# Reading a nanobody interface through its mutations

The target is a DUF2508 domain-containing protein from Sporosarcina, possibly just one domain of it, and the binder is a nanobody (VHH).

Target sequence: MIKEAVSRKSKLKRIFDDRLRSLMTATRDEWEQAKVIENHLDDYDQEVFIRRKITESKHFYLYKEAKARNLGRD

Starting nanobody: QVQLVETGGGLVQPGGSLRLSCAASGFTFFLYPMGWARQVPGKGLEWVSYIDIIGDTYYQDSVKGRFTISRDNAKSTVYLQMNSLKPEDTAVYYCATDDDFGYLDFENASWGQGTQVTVSS

Residues are numbered sequentially along each chain, not by an antibody numbering scheme. All structures and binding effects here are model predictions, and experiments might show something different.

The starting design sits on a mostly helical surface. In CDR1, binder T28 hydrogen-bonds to target E32, while F30, L31 and Y32 cover a patch formed by target R28, W31, E32 and K35. In CDR2, I53 and I54 lie against target F60 and Y63, and D52, D56 and Y58 gather around target K67. In CDR3, D100 pairs with target R21, F101 rests on target M24, T25 and R28, and Y103 reaches target R73 in a loop.

Each variant is compared with the parent sequence, meaning the best design up to that point. Mutations always refer to the binder.

## I53L

Is I53L in CDR2 harmful or helpful?

Prediction: Harmful, apparently. I53 packs against the aromatic rings of target F60 and Y63, whereas the leucine variant has no reliable pose. Leucine is similarly hydrophobic but branches farther from the backbone, so shape may matter here as well as greasiness.

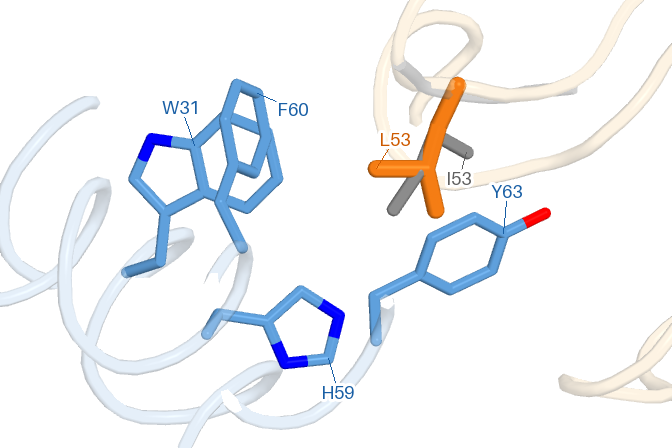
I53L near target W31, H59, F60 and Y63, with the old side chain gray, the new one orange and target residues blue. Only one of the repeated predictions is pictured each time, with dashes for its possible hydrogen bonds; a bond that most other predictions lack is treated as absent in the text.

## D100P

Should D100P in CDR3 be avoided?

Prediction: Yes, binding drops. D100 forms a salt bridge with target R21, and with proline the binder's placement becomes uncertain. Proline removes the negative charge and restricts the backbone, and either change could be responsible.

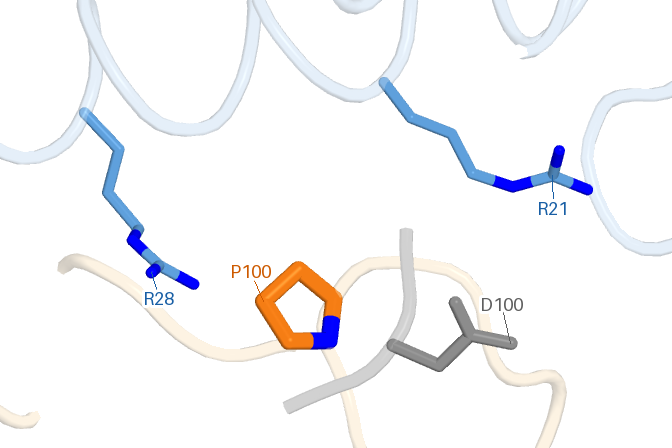
D100P with target R21 and R28.

## D56A

Is binding gained or reduced with D56A in CDR2?

Prediction: Sharply reduced. D56 makes a salt bridge to target K67, which alanine's methyl group cannot replace. The variant settles into no dependable pose, suggesting that this charge pair helps anchor the loop.

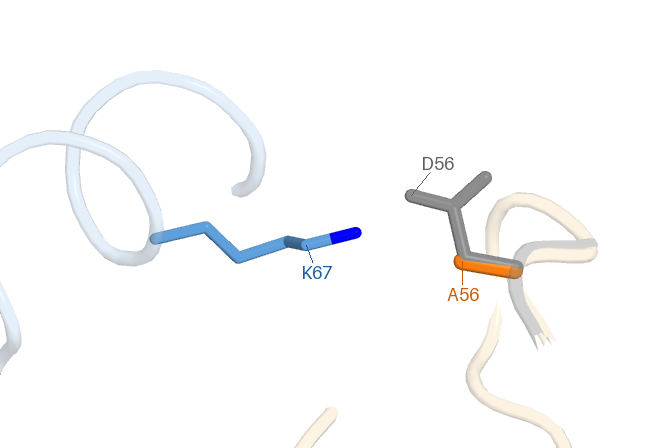
The D56A variant overlaid on the parent's pose, with target K67.

## L31A

What does L31A in CDR1 do to the interaction with the target?

Prediction: It tightens the interaction. Alanine packs against target R28, W31 and E32, just as leucine does. Meanwhile binder F30 gains packing against target E32, and binder Y32 gains a hydrogen bond to it. The smaller side chain probably lets its neighbors settle closer. L31A becomes part of the parent sequence.

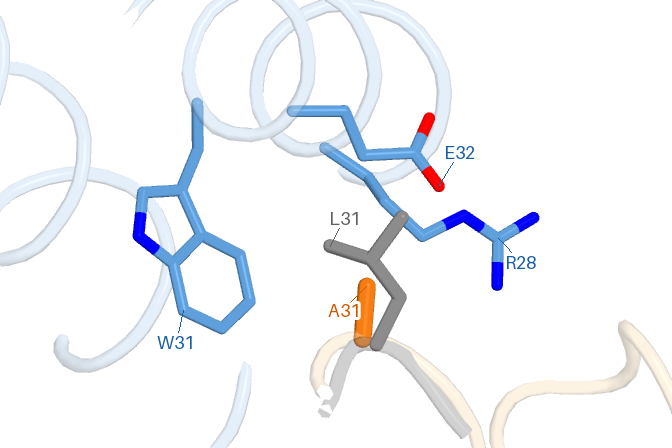
L31A with target R28, W31 and E32.

## F101V

Could F101V in CDR3 cost the binder some of its grip?

Prediction: No, the grip stays about the same. Phenylalanine lies across target M24, T25 and R28, while valine contacts M24 and R21. Binder D52 also picks up a hydrogen bond to target Y63. A smaller hydrophobic group seems adequate here, but with no clear gain the parent keeps F101.

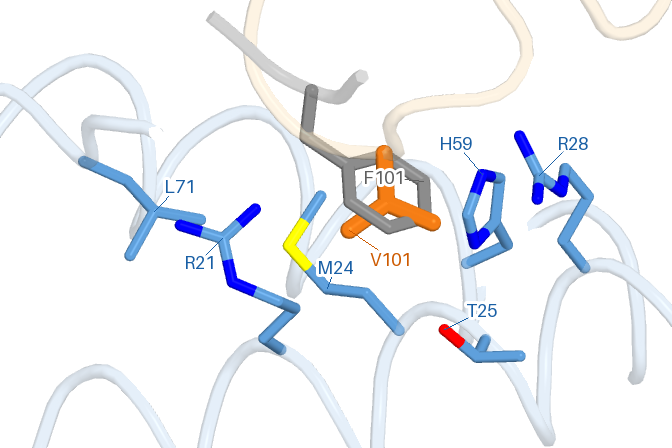
F101V with target R21, M24, T25, R28, H59 and L71.

## P33H

Where does the CDR1 variant P33H land relative to the parent sequence?

Prediction: On par. Proline has no lasting contact with the target. Histidine reaches target Y63 and packs against it, and binder D52 gains a hydrogen bond to the same tyrosine. The added contacts bring no evident advantage, so P33 stays.

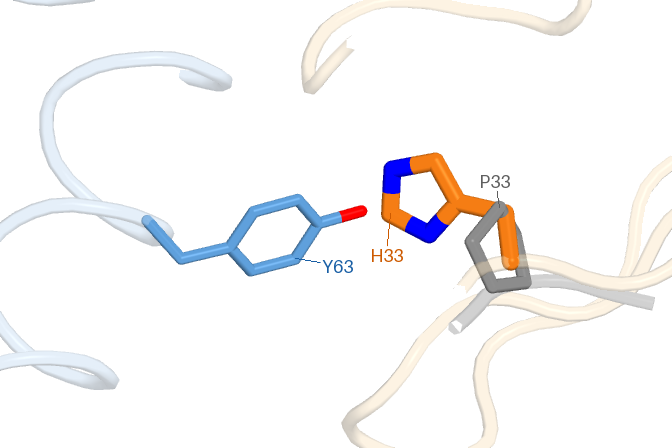
P33H with target Y63.

## A31P

Is A31P in CDR1 harmful or helpful?

Prediction: Very harmful, apparently. Alanine nestles against target R28, W31 and E32, but the proline variant cannot be placed with confidence. Although proline is compact, its ring constrains the backbone and removes the amide hydrogen, which may distort this closely fitted loop.

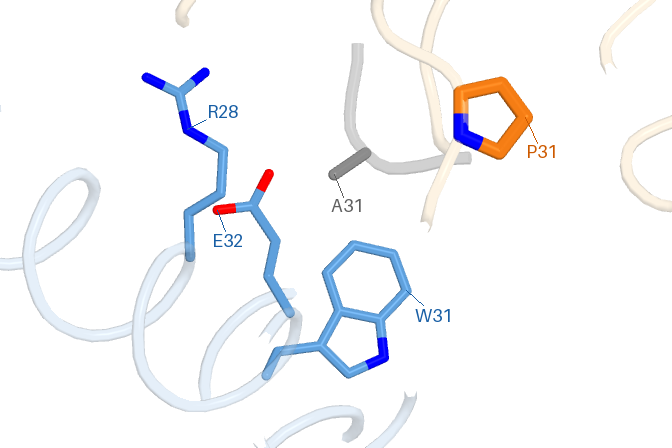
The A31P variant overlaid on the parent's pose, with target R28, W31 and E32.

## Y32N

Should Y32N in CDR1 be avoided?

Prediction: Yes, binding weakens. Binder Y32 packs against target R28 and E32 and hydrogen-bonds to E32. Asparagine, probably too short to span the gap, keeps no steady contact. A new hydrogen bond from binder D52 to target Y63 does not make up the difference.

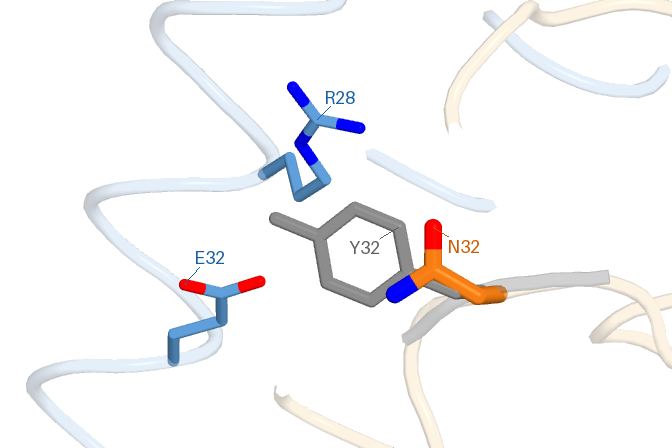
Y32N with target R28 and E32.

## Y50S

Is binding gained or reduced with Y50S in CDR2?

Prediction: Neither; it is essentially unchanged. Y50 only grazes target Y63, and serine makes no persistent contact. This ring seems to contribute little at the edge of the interface, and the parent sequence stays as it is.

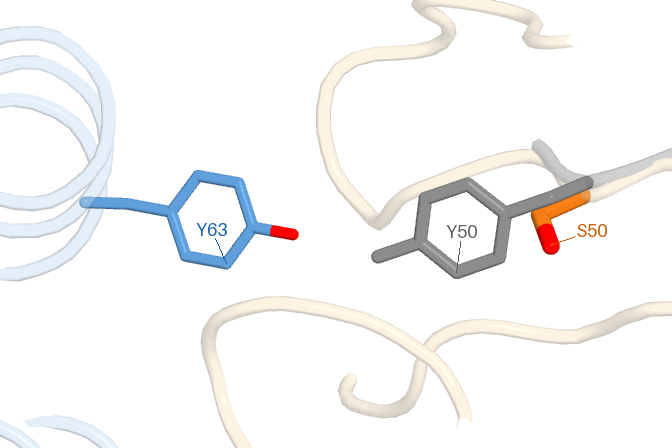
Y50S with target Y63.

## Y32W

What does Y32W in CDR1 do to the interaction?

Prediction: It loosens the interaction. Tryptophan keeps tyrosine's packing on target R28 and a hydrogen bond to target E32, but no longer packs against E32. The parent's backbone hydrogen bond between binder D99 and target R28 also disappears. The larger ring may disturb the fit around that arginine.

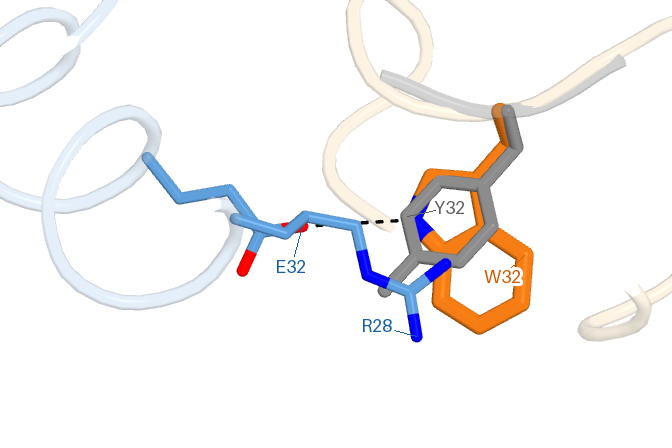
Y32W with target R28 and E32.

## Y32H

Could Y32H in CDR1 cost the binder some of its grip?

Prediction: Yes, the grip loosens. Histidine only brushes target R28 and E32, without tyrosine's hydrogen bond. Binder D99 trades its backbone hydrogen bond to target R28 for a salt bridge. The smaller ring seems to lack the necessary reach, and the new charge pair does not compensate.

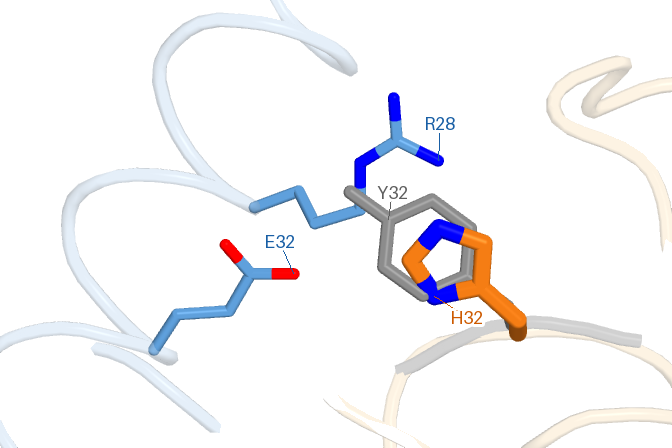
Y32H with target R28 and E32.

## Y103P

Where does the CDR3 variant Y103P land relative to the parent sequence?

Prediction: Above it. Tyrosine packs against target R73, whereas proline scarcely meets it, so the contacts do not explain the gain. Proline might steady CDR3 in a favorable shape, but that is conjecture. The parent sequence now carries L31A+Y103P.

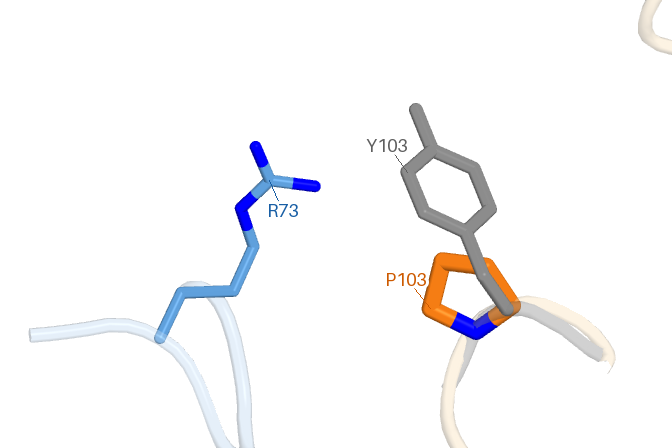
Y103P with target R73.

## A31N

Is A31N in CDR1 harmful or helpful?

Prediction: Strongly harmful, it seems. Asparagine retains alanine's packing against target R28, W31 and E32 and even adds a hydrogen bond to E32, so the contacts alone do not account for the drop. One possibility is that confining a polar amide here costs more in lost hydration than the bond repays.

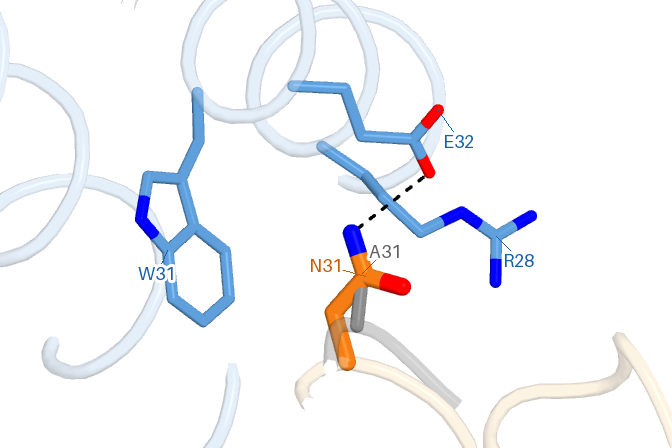
A31N with target R28, W31 and E32.

## Y32N, revisited

Should Y32N be avoided now that the parent includes Y103P?

Prediction: Yes, binding falls again. Asparagine gives up tyrosine's packing on target R28 and E32, along with its hydrogen bond. This time binder T28 also loses its hydrogen bond to target E32, suggesting that the tyrosine helps position the rest of CDR1.

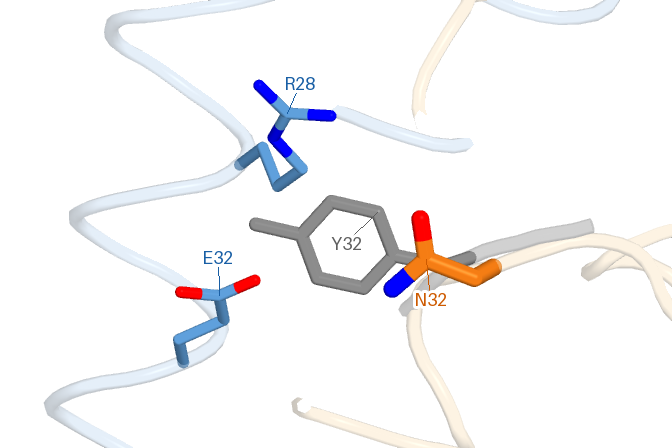
Y32N with target R28 and E32.

## Y32R

Is binding gained or reduced with Y32R in CDR1?

Prediction: Reduced. Arginine could in principle pair with target E32, yet it loses tyrosine's contacts there and only skims target R28. The hydrogen bond from binder T28 to target E32 goes too. A flexible, positive side chain beside a target arginine is probably a poor substitute for a flat ring.

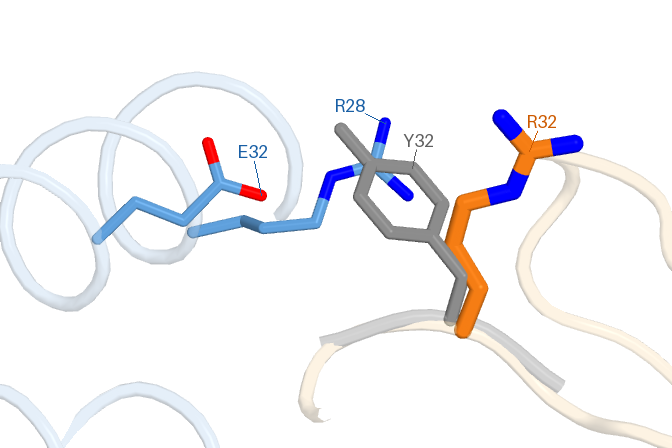
Y32R with target R28 and E32.

## F30L

What does F30L in CDR1 do to the interaction?

Prediction: It weakens the interaction. Phenylalanine spreads across target W31, E32 and K35, while leucine holds only W31. Binder A31 also loses its packing against target E32. The broad ring appears to cover this stretch of helix in a way that leucine cannot.

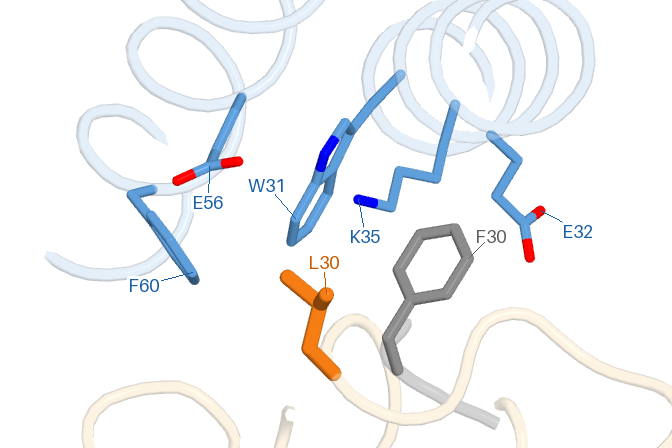
F30L with target W31, E32, K35, E56 and F60.

## D52L

Could D52L in CDR2 cost the binder some of its grip?

Prediction: Yes, a great deal of it. D52 packs against target Y63 and forms a salt bridge with target K67, and the leucine variant yields no trustworthy pose. Leucine has a roughly similar shape but no charge, so the result, like that of D56A, points to a need for acidic partners around K67.

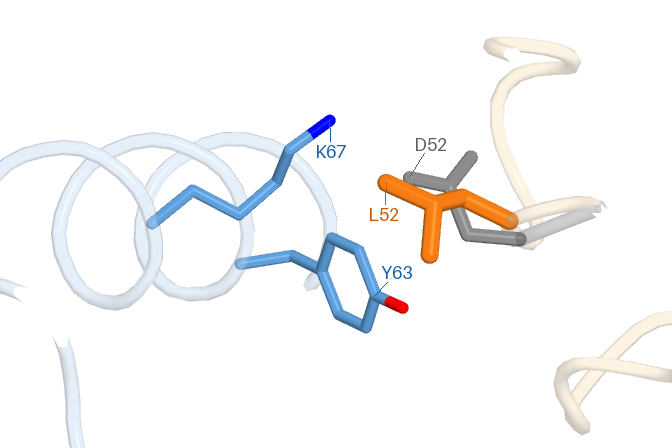
The D52L variant overlaid on the parent's pose, with target Y63 and K67.

## The resulting design

The best design overall is L31A+Y103P. It is predicted to bind far better than the starting nanobody, although confidence in its modelled interface is only moderate.

Final nanobody: QVQLVETGGGLVQPGGSLRLSCAASGFTFFAYPMGWARQVPGKGLEWVSYIDIIGDTYYQDSVKGRFTISRDNAKSTVYLQMNSLKPEDTAVYYCATDDDFGPLDFENASWGQGTQVTVSS

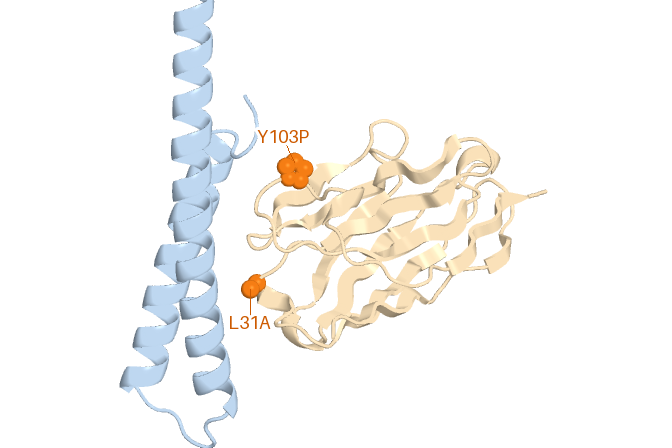
The whole final complex, with the target pale blue, the binder pale orange and the side chains changed by L31A+Y103P as orange spheres.

## What this target wants from a binder

Against target R28, W31, E32 and K35, the predictions favor a closely fitted CDR1. That means a broad aromatic ring at binder position 30, a small nonpolar alanine at 31, and a tyrosine at 32 that both packs and hydrogen-bonds. Binder T28 adds a hydrogen bond to target E32, though it is not varied here.

In CDR2, they favor aspartates at 52 and 56 facing target K67, and isoleucine over leucine at 53 against target F60 and Y63. Binder I54 and Y58 support this patch but are untested. In CDR3, they favor keeping D100 opposite target R21 and placing proline at 103, even at the expense of contact with target R73. Position 101 accepts phenylalanine or valine against target M24, and positions 33 and 50 tolerate the substitutions tried.

The predictions argue most strongly against removing either aspartate near target K67 or putting proline or asparagine at 31. They also disfavor leucine at 30, proline at 100 and every tested replacement for Y32. Throughout, how a side chain fits seems to matter more for predicted binding than whether it adds another contact.